Single and paired edits in a minibinder for a SPOR domain-containing protein

The target is a SPOR domain-containing protein from Gammaproteobacteria, and the binder is a minibinder of 75 residues.

Target sequence: MNTSELKQKLLEEGCNPNNFCIGSSGVMSDVYCLSENYGKWSIFYTERGLNSKPIYESRNEAEACEFYYNQIMAIEHWHNVGFFESDEPALKLQQELEFAGIKAIRNDMPPLKAGGPNIRRVFVIGKDIFKVKDMYASLPLKNA
Starting binder sequence: MKLSEKEEKELDKISDKIIKNAKKAKKTGEKDLEKIFGGAAKKFIKLYSKRYMLDSPDKAYKDLKDYVYYLLGNN

Here is the predicted structure of the unmutated complex.
Amino acid sequence: MNTSELKQKLLEEGCNPNNFCIGSSGVMSDVYCLSENYGKWSIFYTERGLNSKPIYESRNEAEACEFYYNQIMAIEHWHNVGFFESDEPALKLQQELEFAGIKAIRNDMPPLKAGGPNIRRVFVIGKDIFKVKDMYASLPLKNA
Amino acid sequence: MKLSEKEEKELDKISDKIIKNAKKAKKTGEKDLEKIFGGAAKKFIKLYSKRYMLDSPDKAYKDLKDYVYYLLGNN
């Protein structure tokens, strides 16, 4: 498996693109990255512009891709499908997903700006994102 | 425990800056989170965590990331 096949396979498995980075560590933050330098493949964690020591290295692309695949597949991949300023649309979305047999997860956050409403977030896991994309024209659903 | 009036204004300015940068990034295709944060992530984490009495700076950072990803329109 090469890096192009790896990326396609991760996407097909329902991984969130925000949870993996292949080939460019400077674009993402707080993810495991797979990169190559002078024929050596390295897997490391990047945090706020700082790269960890590699957790894995190999001169064999297929070995590195397999290790990285397993690393990313071990993550529970949450996909935001709803981002609302009130409870009613969030509860409605949860009910619609549950009726369709899809597990819906709430993880709300306080507002970025003072005095704003709490943000109600609805997530689905892994491959369920494909089912949800078939149900709605545009994601995430939001007020407006 | 609560933010001072000065700290409240500072956090709101940081939030506005990050929101503006994210909207611009959506247009340009910029995806580098550190560029979008404009060097303000550390201060945002401190003030946001203090405002809402969060137990972990990791929660504040994850909330910021999710909001920026939402503004970028990526799934």
């Amino acid at each position: 498996m090469n890096t192009s096949e790896l990326k396609q396979k991760l996407l097909e498995e329902g991984c969130n693109p925000n949870n993996f980075c292949i080939g460019s560590s400077g674009v993402m933050s707080d993810v495991y990255c797979l990169s190559e330098n002078y024929g050596k493949w390295s897997i490391f964690y990047t945090e706020r512009g700082l790269n960890s020591k590699p957790i894995y290295e190999s001169r064999n692309e297929a070995e590195a891709c397999e290790f990285y695949y397993n690393q990313i597949m071990a993550i529970e991949h949450w996909h935001n499908v709803g981002f609302f300023e009130s409870d009613e649309p969030a509860l409605k979305l949860q009910q619609e997903l549950e009726f369709a047999g899809i597990k819906a997860i709430r993880n709300d956050m306080p507002p970025l700006k003072a005095g704003g409403p709490n943000i109600r977030r609805v997530f689905v896991i892994g491959k369920d994102i494909f089912k949800v994309k078939d149900m709605y024209a545009s994601l995430p659903l939001k007020n407006a | 425990m609560k933010l001072s009036e000065k700290e409240e204004k500072e956090l709101d300015k940081i939030s506005d800056k990050i929101i503006k940068n994210a909207k611009k990034a959506k247009k340009t295709g910029e995806k580098d989170l550190e560029k979008i944060f404009g060097g303000a992530a550390k201060k945002f984490i401190k003030l946001y965590s203090k405002r809402y009495m969060l137990d972990s700076p990791d929660k504040a950072y994850k909330d910021l990331k999710d909001y920026v990803y939402y503004l970028l329109g990526n799934n």

Everything said here about structure and binding is what computer models predict, not what anyone has measured, and real binding may differ.

In helix 1 of the binder, Ser15 hydrogen-bonds to the backbone of the target's Leu112 and rests against that residue. Leu33, in helix 2, only grazes the target's Val27 and Ser29. Does a mutant with Ser15Thr and Leu33Ala retain, exceed or fall short of the predicted binding of the reference, which for now is the starting design? It is predicted to retain it, and the reference stays as it is. Thr15 loses the hydrogen bond but lies against Leu112 and Lys113, while Ala33 still grazes Val27. Thr is close to Ser in size and polarity, which probably keeps the change mild.

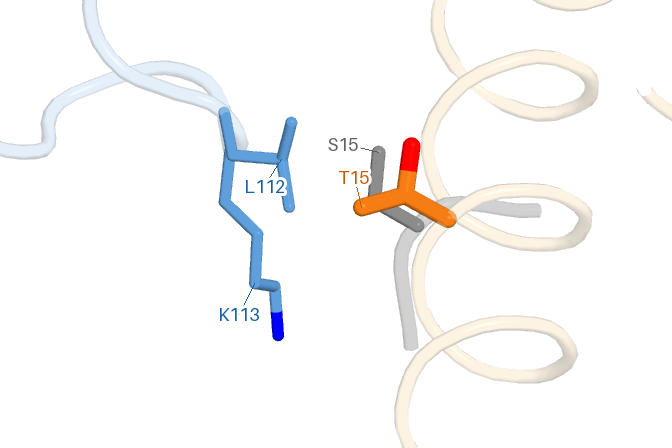
Close-up of Ser15Thr beside target residues Leu112 and Lys113, with the old side chain gray, the new one orange and the target blue. Each close-up shows one of several predicted models, with close polar atoms joined by dashes; the discussion ignores those that don't recur across predictions.

Two tyrosines in helix 3 face the target's prolines. Tyr48 lies on Pro110 and hydrogen-bonds to its backbone; Tyr52 lies on Pro110 and Pro111 and hydrogen-bonds to the backbone of Pro111. What do Tyr48Phe and Tyr52Phe together do to the predicted affinity? No discernible effect is predicted, so the reference is unchanged. Both hydrogen bonds go, but both rings keep their places on the prolines. The aromatic surface that remains may be enough to offset the lost hydroxyls.

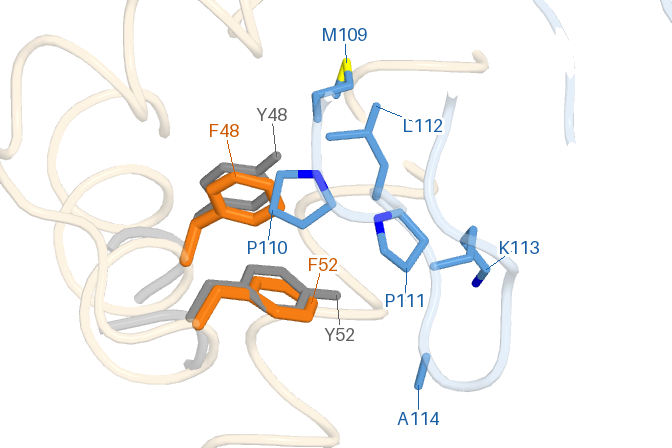
Close-up of Tyr48Phe and Tyr52Phe with target residues Met109 to Ala114.

Asp63, in helix 4, forms a salt bridge with the target's Arg121 and touches Met109. Glu8, near the start of helix 1, only brushes Ala114. Would Glu8Ala with Asp63Gly tend to improve or spoil the predicted binding? The pair is expected to spoil it, and the reference is kept. Ala8 has no steady contact, and Gly63 merely skims Met109. Gly has no side chain to replace either the charge or the contact of Asp, a likely part of the loss, though the two edits are not separated.

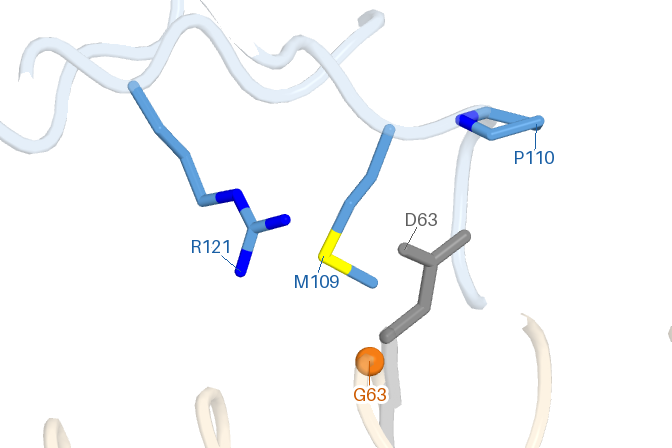
Close-up of Asp63Gly with target residues Met109, Pro110 and Arg121.

Phe44, in helix 3, sits against the target's Leu112, and Tyr52 holds the proline contacts already described. Does the mutant with Phe44Ile and Tyr52Phe retain, exceed or fall short of the reference in predicted binding? It falls short in the prediction, so the reference stands. Ile44 hardly meets Leu112, while Phe52 keeps both prolines but not the hydrogen bond. Since Tyr52Phe was tolerated beside Tyr48Phe, the smaller, non-aromatic Ile44 is the likelier weak point, though this pair alone cannot prove it.

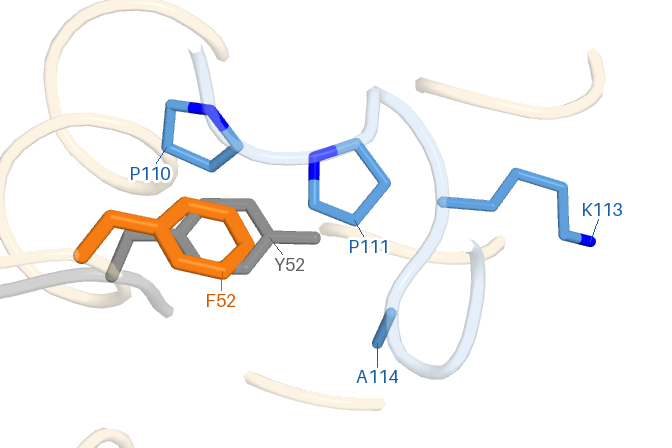
Close-up of Tyr52Phe with target residues Pro110, Pro111, Lys113 and Ala114.

Helix 4 carries Tyr61, which hydrogen-bonds to the target's Ser29 and lies against Asp30 and Arg48, and Tyr67, which touches Phe83, Met109 and Leu112. How does the pair Tyr61Val and Tyr67Ile affect the predicted affinity? Affinity is predicted to decrease, and the reference remains. Val61 keeps only Asp30, whereas Ile67 still meets all three of its partners. Both edits remove an aromatic ring and a hydroxyl, which plausibly costs binding, but the shares of the two cannot be told apart.

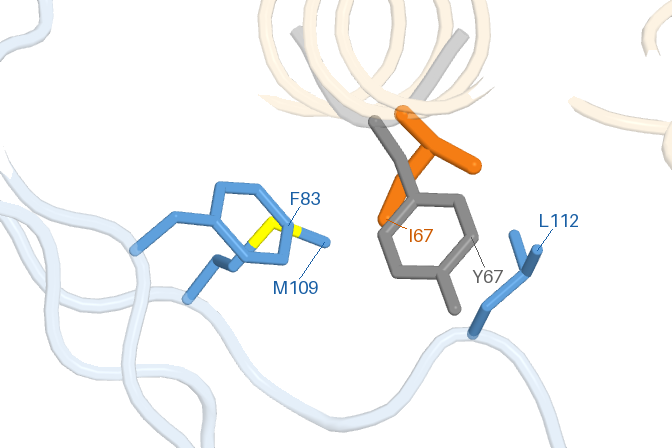
Close-up of Tyr67Ile with target residues Phe83, Met109 and Leu112.

Phe44 again rests on Leu112, and Tyr61 again serves Ser29, Asp30 and Arg48. Would Phe44Tyr with Tyr61Trp tend to improve or spoil the modelled binding? It is expected to spoil it, so the reference is not replaced. On paper the new contacts look good: Tyr44 adds a hydrogen bond to the backbone of Leu112, and Trp61 touches Ser29 and Arg48 and hydrogen-bonds to Asp30. Elsewhere, Ser15 loses its contact with Leu112 and Arg51 its hydrogen bond there. The contacts do not settle why the result is worse.

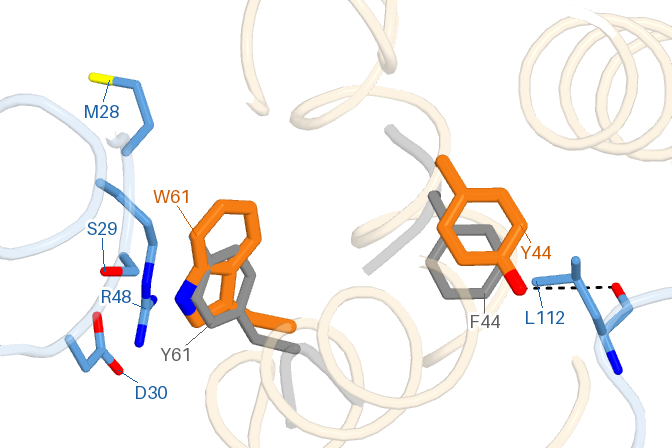
Close-up of Phe44Tyr and Tyr61Trp with target residues Met28, Ser29, Asp30, Arg48 and Leu112.

Lys27, in helix 1, has no steady contact with the target, while Tyr48 has its place on Pro110. Does a mutant with Lys27Glu and Tyr48Phe retain, exceed or fall short of the predicted binding of the reference? It retains it in the prediction, and the reference carries on. Glu27 also stays clear of the target, and Phe48 covers Pro110 and Pro111. As in the earlier mutant with Phe48, the ring probably makes up for the missing hydroxyl.

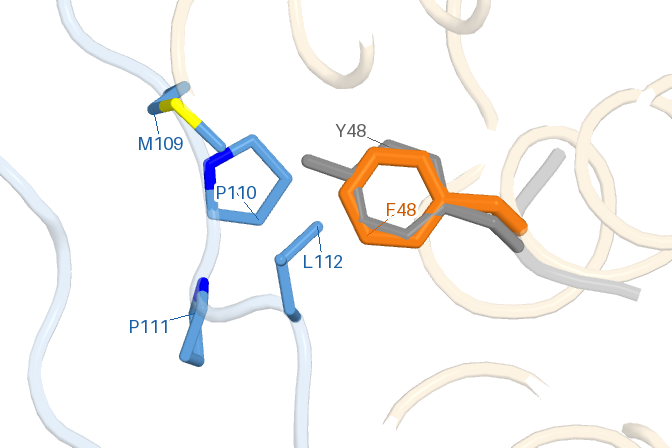
Close-up of Tyr48Phe with target residues Pro110, Pro111, Met109 and Leu112.

Leu33 grazes Val27 and Ser29, and Tyr61 makes its usual contacts with Ser29, Asp30 and Arg48. What happens to the predicted affinity with Leu33Ser and Tyr61Lys? No discernible effect is predicted, and the reference is unchanged. Ser33 hydrogen-bonds to the backbone of the target's Met28 and touches Arg48, and Lys61 forms a salt bridge with Glu47. That opposite-charge pairing may compensate for the lost tyrosine contacts.

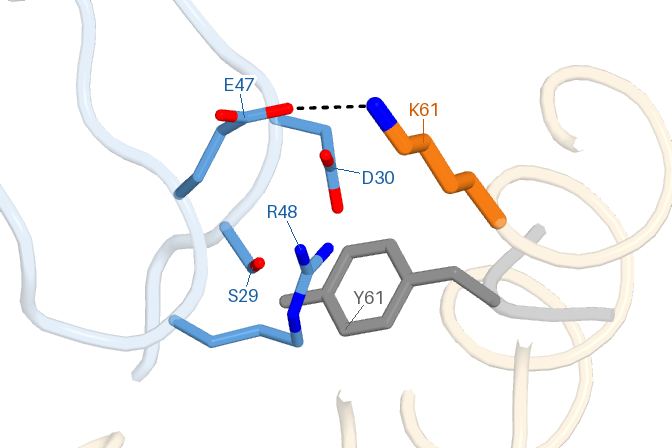
Close-up of Tyr61Lys with target residues Ser29, Asp30, Glu47 and Arg48.

Two acids of the binder face two basic residues of the target: Asp16, in helix 1, pairs with Lys113, and Asp63 pairs with Arg121. Would Asp16Glu with Asp63Ser tend to improve or spoil the predicted binding? The forecast is that it spoils it, and the reference stays. Glu16 keeps its salt bridge, but Ser63 retains only Met109. Ser is neutral and small, so it probably offers little in exchange for the lost charge pairing.

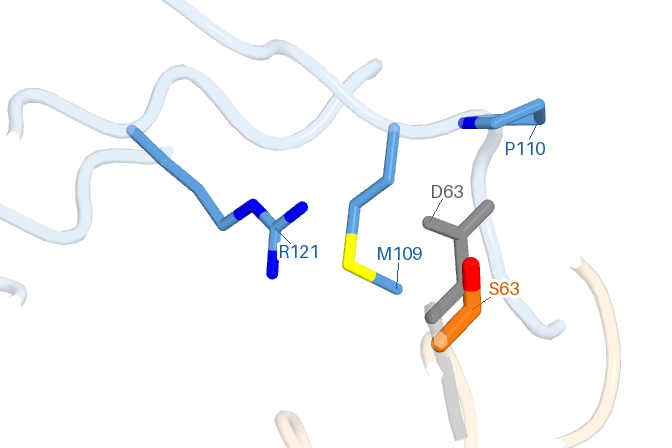
Close-up of Asp63Ser with target residues Met109, Pro110 and Arg121.

Asp63 holds Arg121 and Met109, and Tyr69, further along helix 4, rests on the target's Asn18. Does the mutant with Asp63Thr and Tyr69Thr retain, exceed or fall short of the reference in predicted binding? It is predicted to fall short, so the reference is kept. Thr63 touches Met109 without the salt bridge, and Thr69 has no steady contact at all. Thr is too small to reach as far as Tyr, which likely explains the empty place at Asn18; how much each edit costs is unclear.

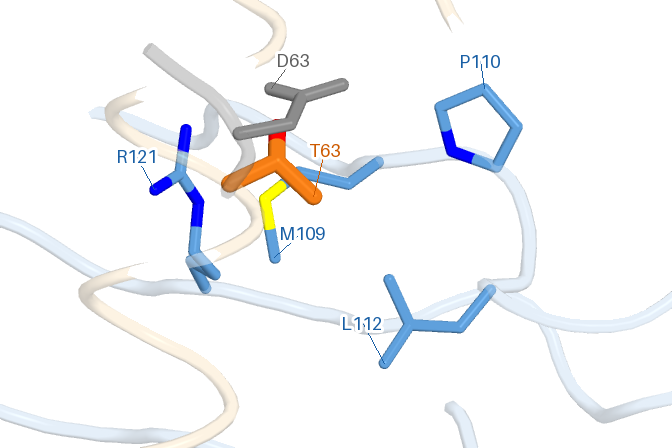
Close-up of Asp63Thr with target residues Met109, Pro110, Leu112 and Arg121.

Asp16 forms its salt bridge with Lys113, and Leu33 grazes Val27 and Ser29. How do Asp16Arg and Leu33Ser together change the predicted affinity? Affinity is predicted to decrease, and the reference holds. Arg16 has no steady contact, while Ser33 rests on Met28. Arg and Lys113 are both positively charged, so repulsion is a likely cause, and Leu33Ser was tolerated beside Tyr61Lys.

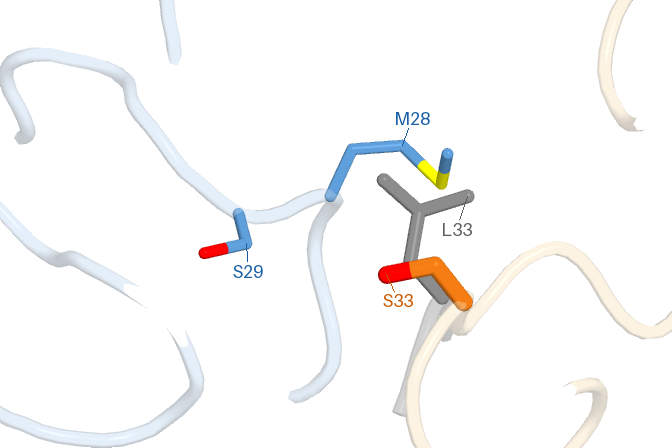
Close-up of Leu33Ser with target residues Met28 and Ser29.

Asp55 lies in the loop before helix 4, with no steady contact, and Asp63 has its salt bridge with Arg121 and its contact with Met109. Would Asp55Gly with Asp63Tyr tend to improve or spoil the predicted binding? It is expected to improve it, and this mutant becomes the new reference. Gly55 still touches nothing, while Tyr63 lies against Met109, Pro110 and Arg121. The large aromatic ring probably repays the lost charge pairing with wider contact, although a contribution from Gly55 cannot be excluded.

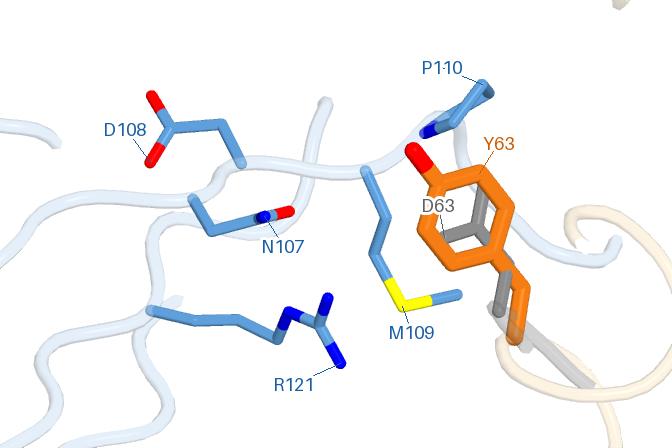
Close-up of Asp63Tyr with target residues Asn107, Asp108, Met109, Pro110 and Arg121.

In this new reference, Pro57, at the start of helix 4, hydrogen-bonds through its backbone to the target's Arg48, and Tyr69 rests on Asn18. Does a mutant with Pro57Glu and Tyr69Lys retain, exceed or fall short of the reference's predicted binding? It retains it, according to the prediction, and the reference does not change. Glu57 and Lys69 each make only slight contact with their old partners. A new salt bridge between the binder's Lys65 and the target's Asp30 may offset this.

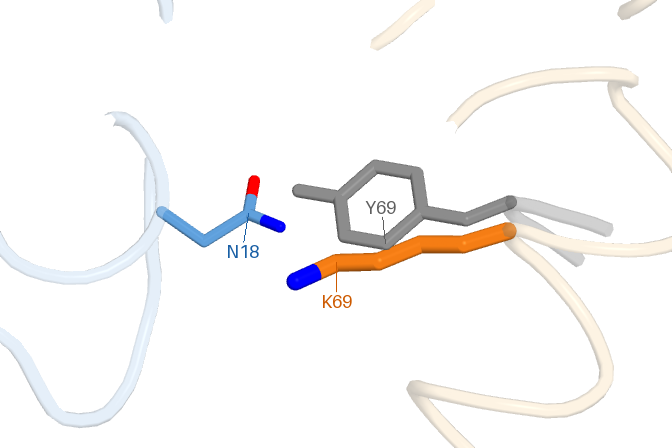
Close-up of Tyr69Lys with target residue Asn18.

Asp12, in helix 1, lightly touches Lys113 and Ala114, and Tyr69 rests on Asn18. What is the effect of Asp12Asn with Tyr69Arg on the predicted affinity? Affinity is predicted to increase, and the mutant is carried forward as the reference. Asn12 hydrogen-bonds to the backbone of Ala114 and sits against Lys113; Arg69 stays on Asn18. The polar Asn side chain seems to suit the exposed backbone, but the gain cannot be assigned to either edit.

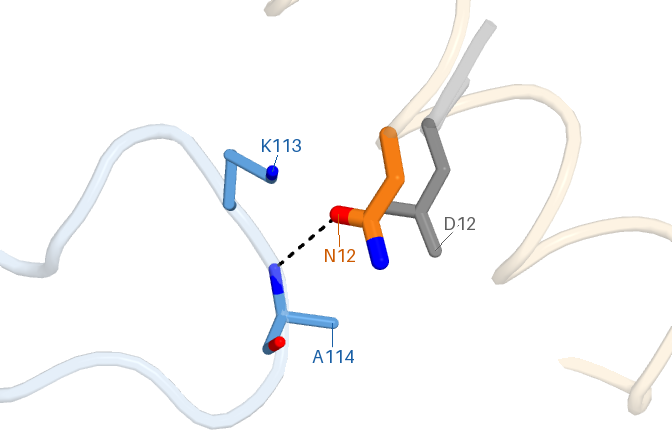
Close-up of Asp12Asn with target residues Lys113 and Ala114.

In the current reference, Tyr52 covers Pro110 and Pro111 and hydrogen-bonds to the backbones of Pro111 and Lys113, while Tyr67 touches Phe83, Met109 and Leu112. Would Tyr52Trp with Tyr67Ser tend to improve or spoil the modelled binding? It is expected to spoil it, leaving the reference in place. Trp52 keeps the prolines but neither hydrogen bond, and Ser67 keeps only Leu112. Ser is much smaller than Tyr and has no ring, so lost contact at 67 is a likely contributor.

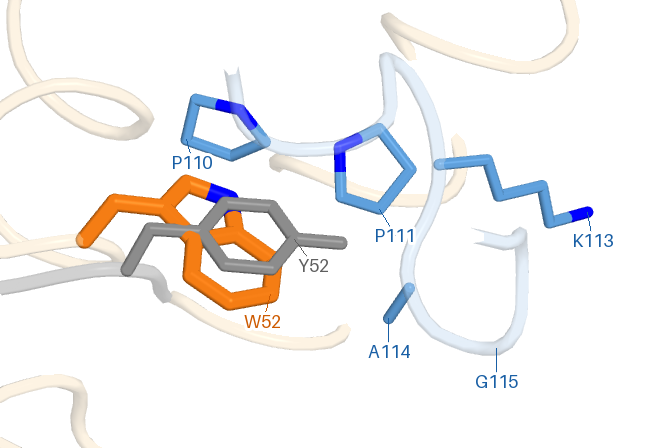
Close-up of Tyr52Trp with target residues Pro110, Pro111, Lys113, Ala114 and Gly115.

Asn12 now holds Lys113 and the backbone of Ala114, and Leu33 still only grazes Val27. Does the mutant with Asn12Trp and Leu33Trp retain, exceed or fall short of the predicted binding of the reference? Retention is the prediction, and the reference is not replaced. Trp12 spreads over Leu112, Lys113 and Ala114, and Trp33 rests on Val27. Contacts from Glu8, Ser15 and Asp16 drop away, so the bulk of Trp may give with one hand and take with the other.

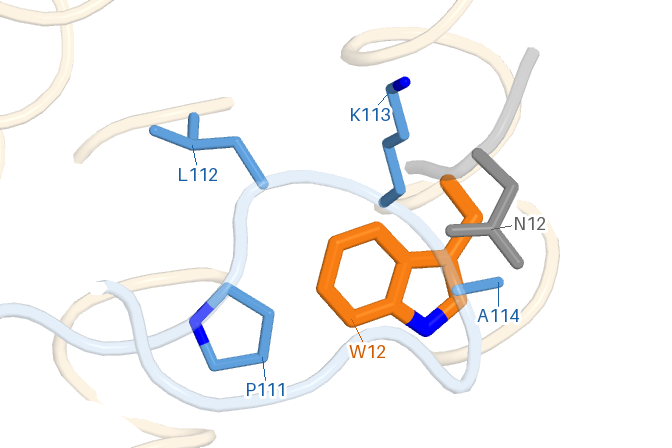
Close-up of Asn12Trp with target residues Pro111, Leu112, Lys113 and Ala114.

Leu11, in helix 1, grazes Leu112, and Phe44 rests on the same target residue. How do Leu11Phe and Phe44Trp together affect the predicted affinity? A decrease is predicted, and the reference stays. Phe11 reaches Leu112, Lys113 and Ala114, and Trp44 still lies on Leu112, yet Tyr48 loses its contacts with Pro111 and Leu112. The added bulk may crowd its neighbours, but which edit matters is open.

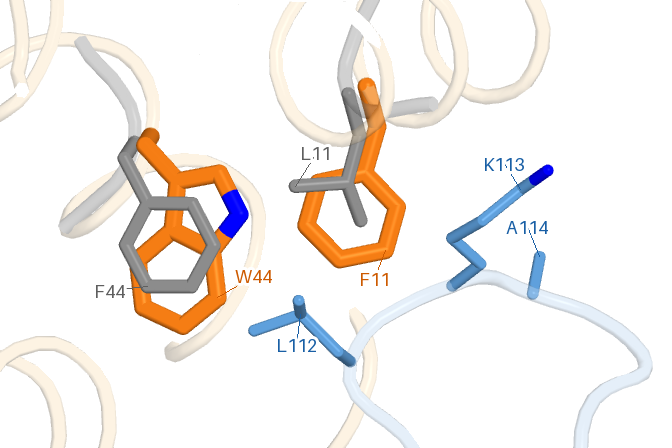
Close-up of Leu11Phe and Phe44Trp with target residues Leu112, Lys113 and Ala114.

Phe44 sits against Leu112, and Tyr61 hydrogen-bonds to Ser29 and rests on Arg48. Would Phe44Arg with Tyr61His tend to improve or spoil the predicted binding? The expectation is that it spoils it, and the reference is retained. Arg44 hydrogen-bonds to the backbone of Leu112 but no longer rests on its side chain; His61 binds and touches Arg48 but loses Ser29. A charged side chain is a poor match for greasy Leu112, a likely part of the cost.

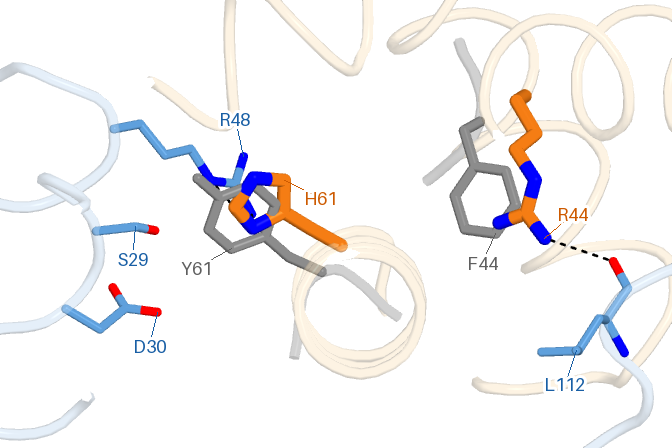
Close-up of Phe44Arg and Tyr61His with target residues Ser29, Asp30, Arg48 and Leu112.

Ser15 hydrogen-bonds to the backbone of Leu112 and rests on that residue, and Tyr63 lies on Met109 and Pro110. Does the mutant with Ser15Lys and Tyr63Ile retain, exceed or fall short of the reference in predicted binding? It falls far short in the prediction, and the reference is kept. Lys15 and Ile63 preserve the listed contacts of the residues they replace, but Asn12 loses Lys113 and Ala114, and Glu8 loses Ala114. Lys15 brings a positive charge near Lys113, which may contribute; the contacts do not explain so large a drop.

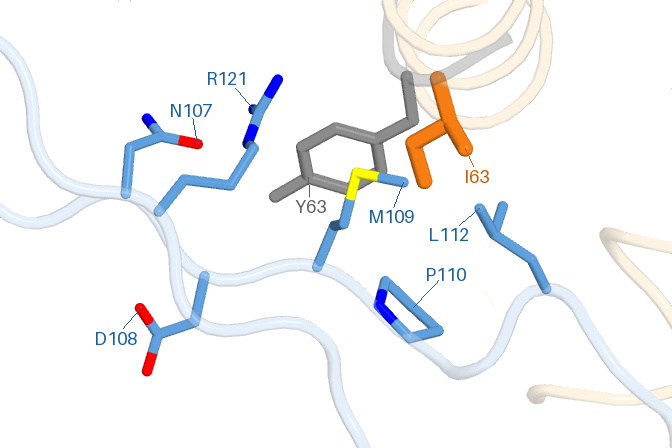
Close-up of Tyr63Ile with target residues Asn107, Asp108, Met109, Pro110, Leu112 and Arg121.

The best design overall is therefore the reference carrying Asp12Asn, Asp55Gly, Asp63Tyr and Tyr69Arg, predicted to be far better than the starting design.

Final binder sequence: MKLSEKEEKELNKISDKIIKNAKKAKKTGEKDLEKIFGGAAKKFIKLYSKRYMLGSPDKAYKYLKDYVRYLLGNN

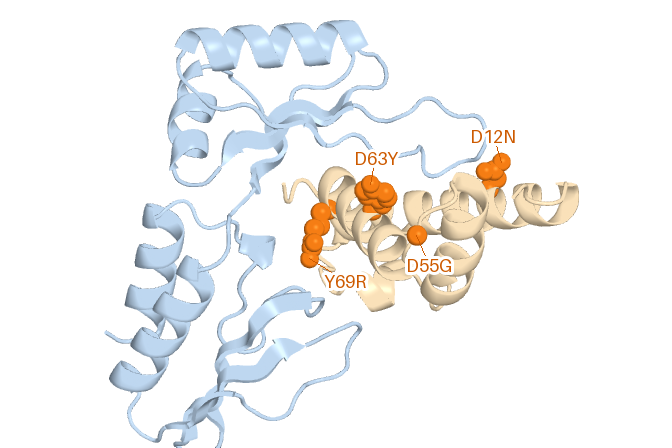
The whole final complex, with the target pale blue, the binder pale orange and the side chains that differ from the start shown as orange spheres.

What does this target want from a binder? The predictions favor an aromatic surface over the target's stretch from Met109 to Leu112. Phe44 is best left alone: Ile, Tyr, Trp and Arg there all came with losses, though always beside a second edit. Positions 48 and 52 want rings on the prolines; Phe is tolerated at 48, and at 52 it was neutral in one pair and worse in another. Tyr67 is favored over Ile or Ser. At 63, Tyr looks best, while Gly, Ser, Thr and Ile all appeared in weaker mutants. At 61, Tyr is a sound choice and Lys may serve, whereas Val, Trp and His came with losses.

Around Lys113 and Ala114, the predictions favor an acid at 16, a polar Asn at 12 and a small hydroxyl residue at 15. Avoid placing positive charge at 15 or 16. Near Asn18, Arg69 belongs to the best design and Lys is tolerated, but Thr lost the contact. Position 33 accepts Ala, Ser or Trp with little sign of harm, so it offers little leverage. Because every mutant carried two edits, these preferences are leads to test one at a time.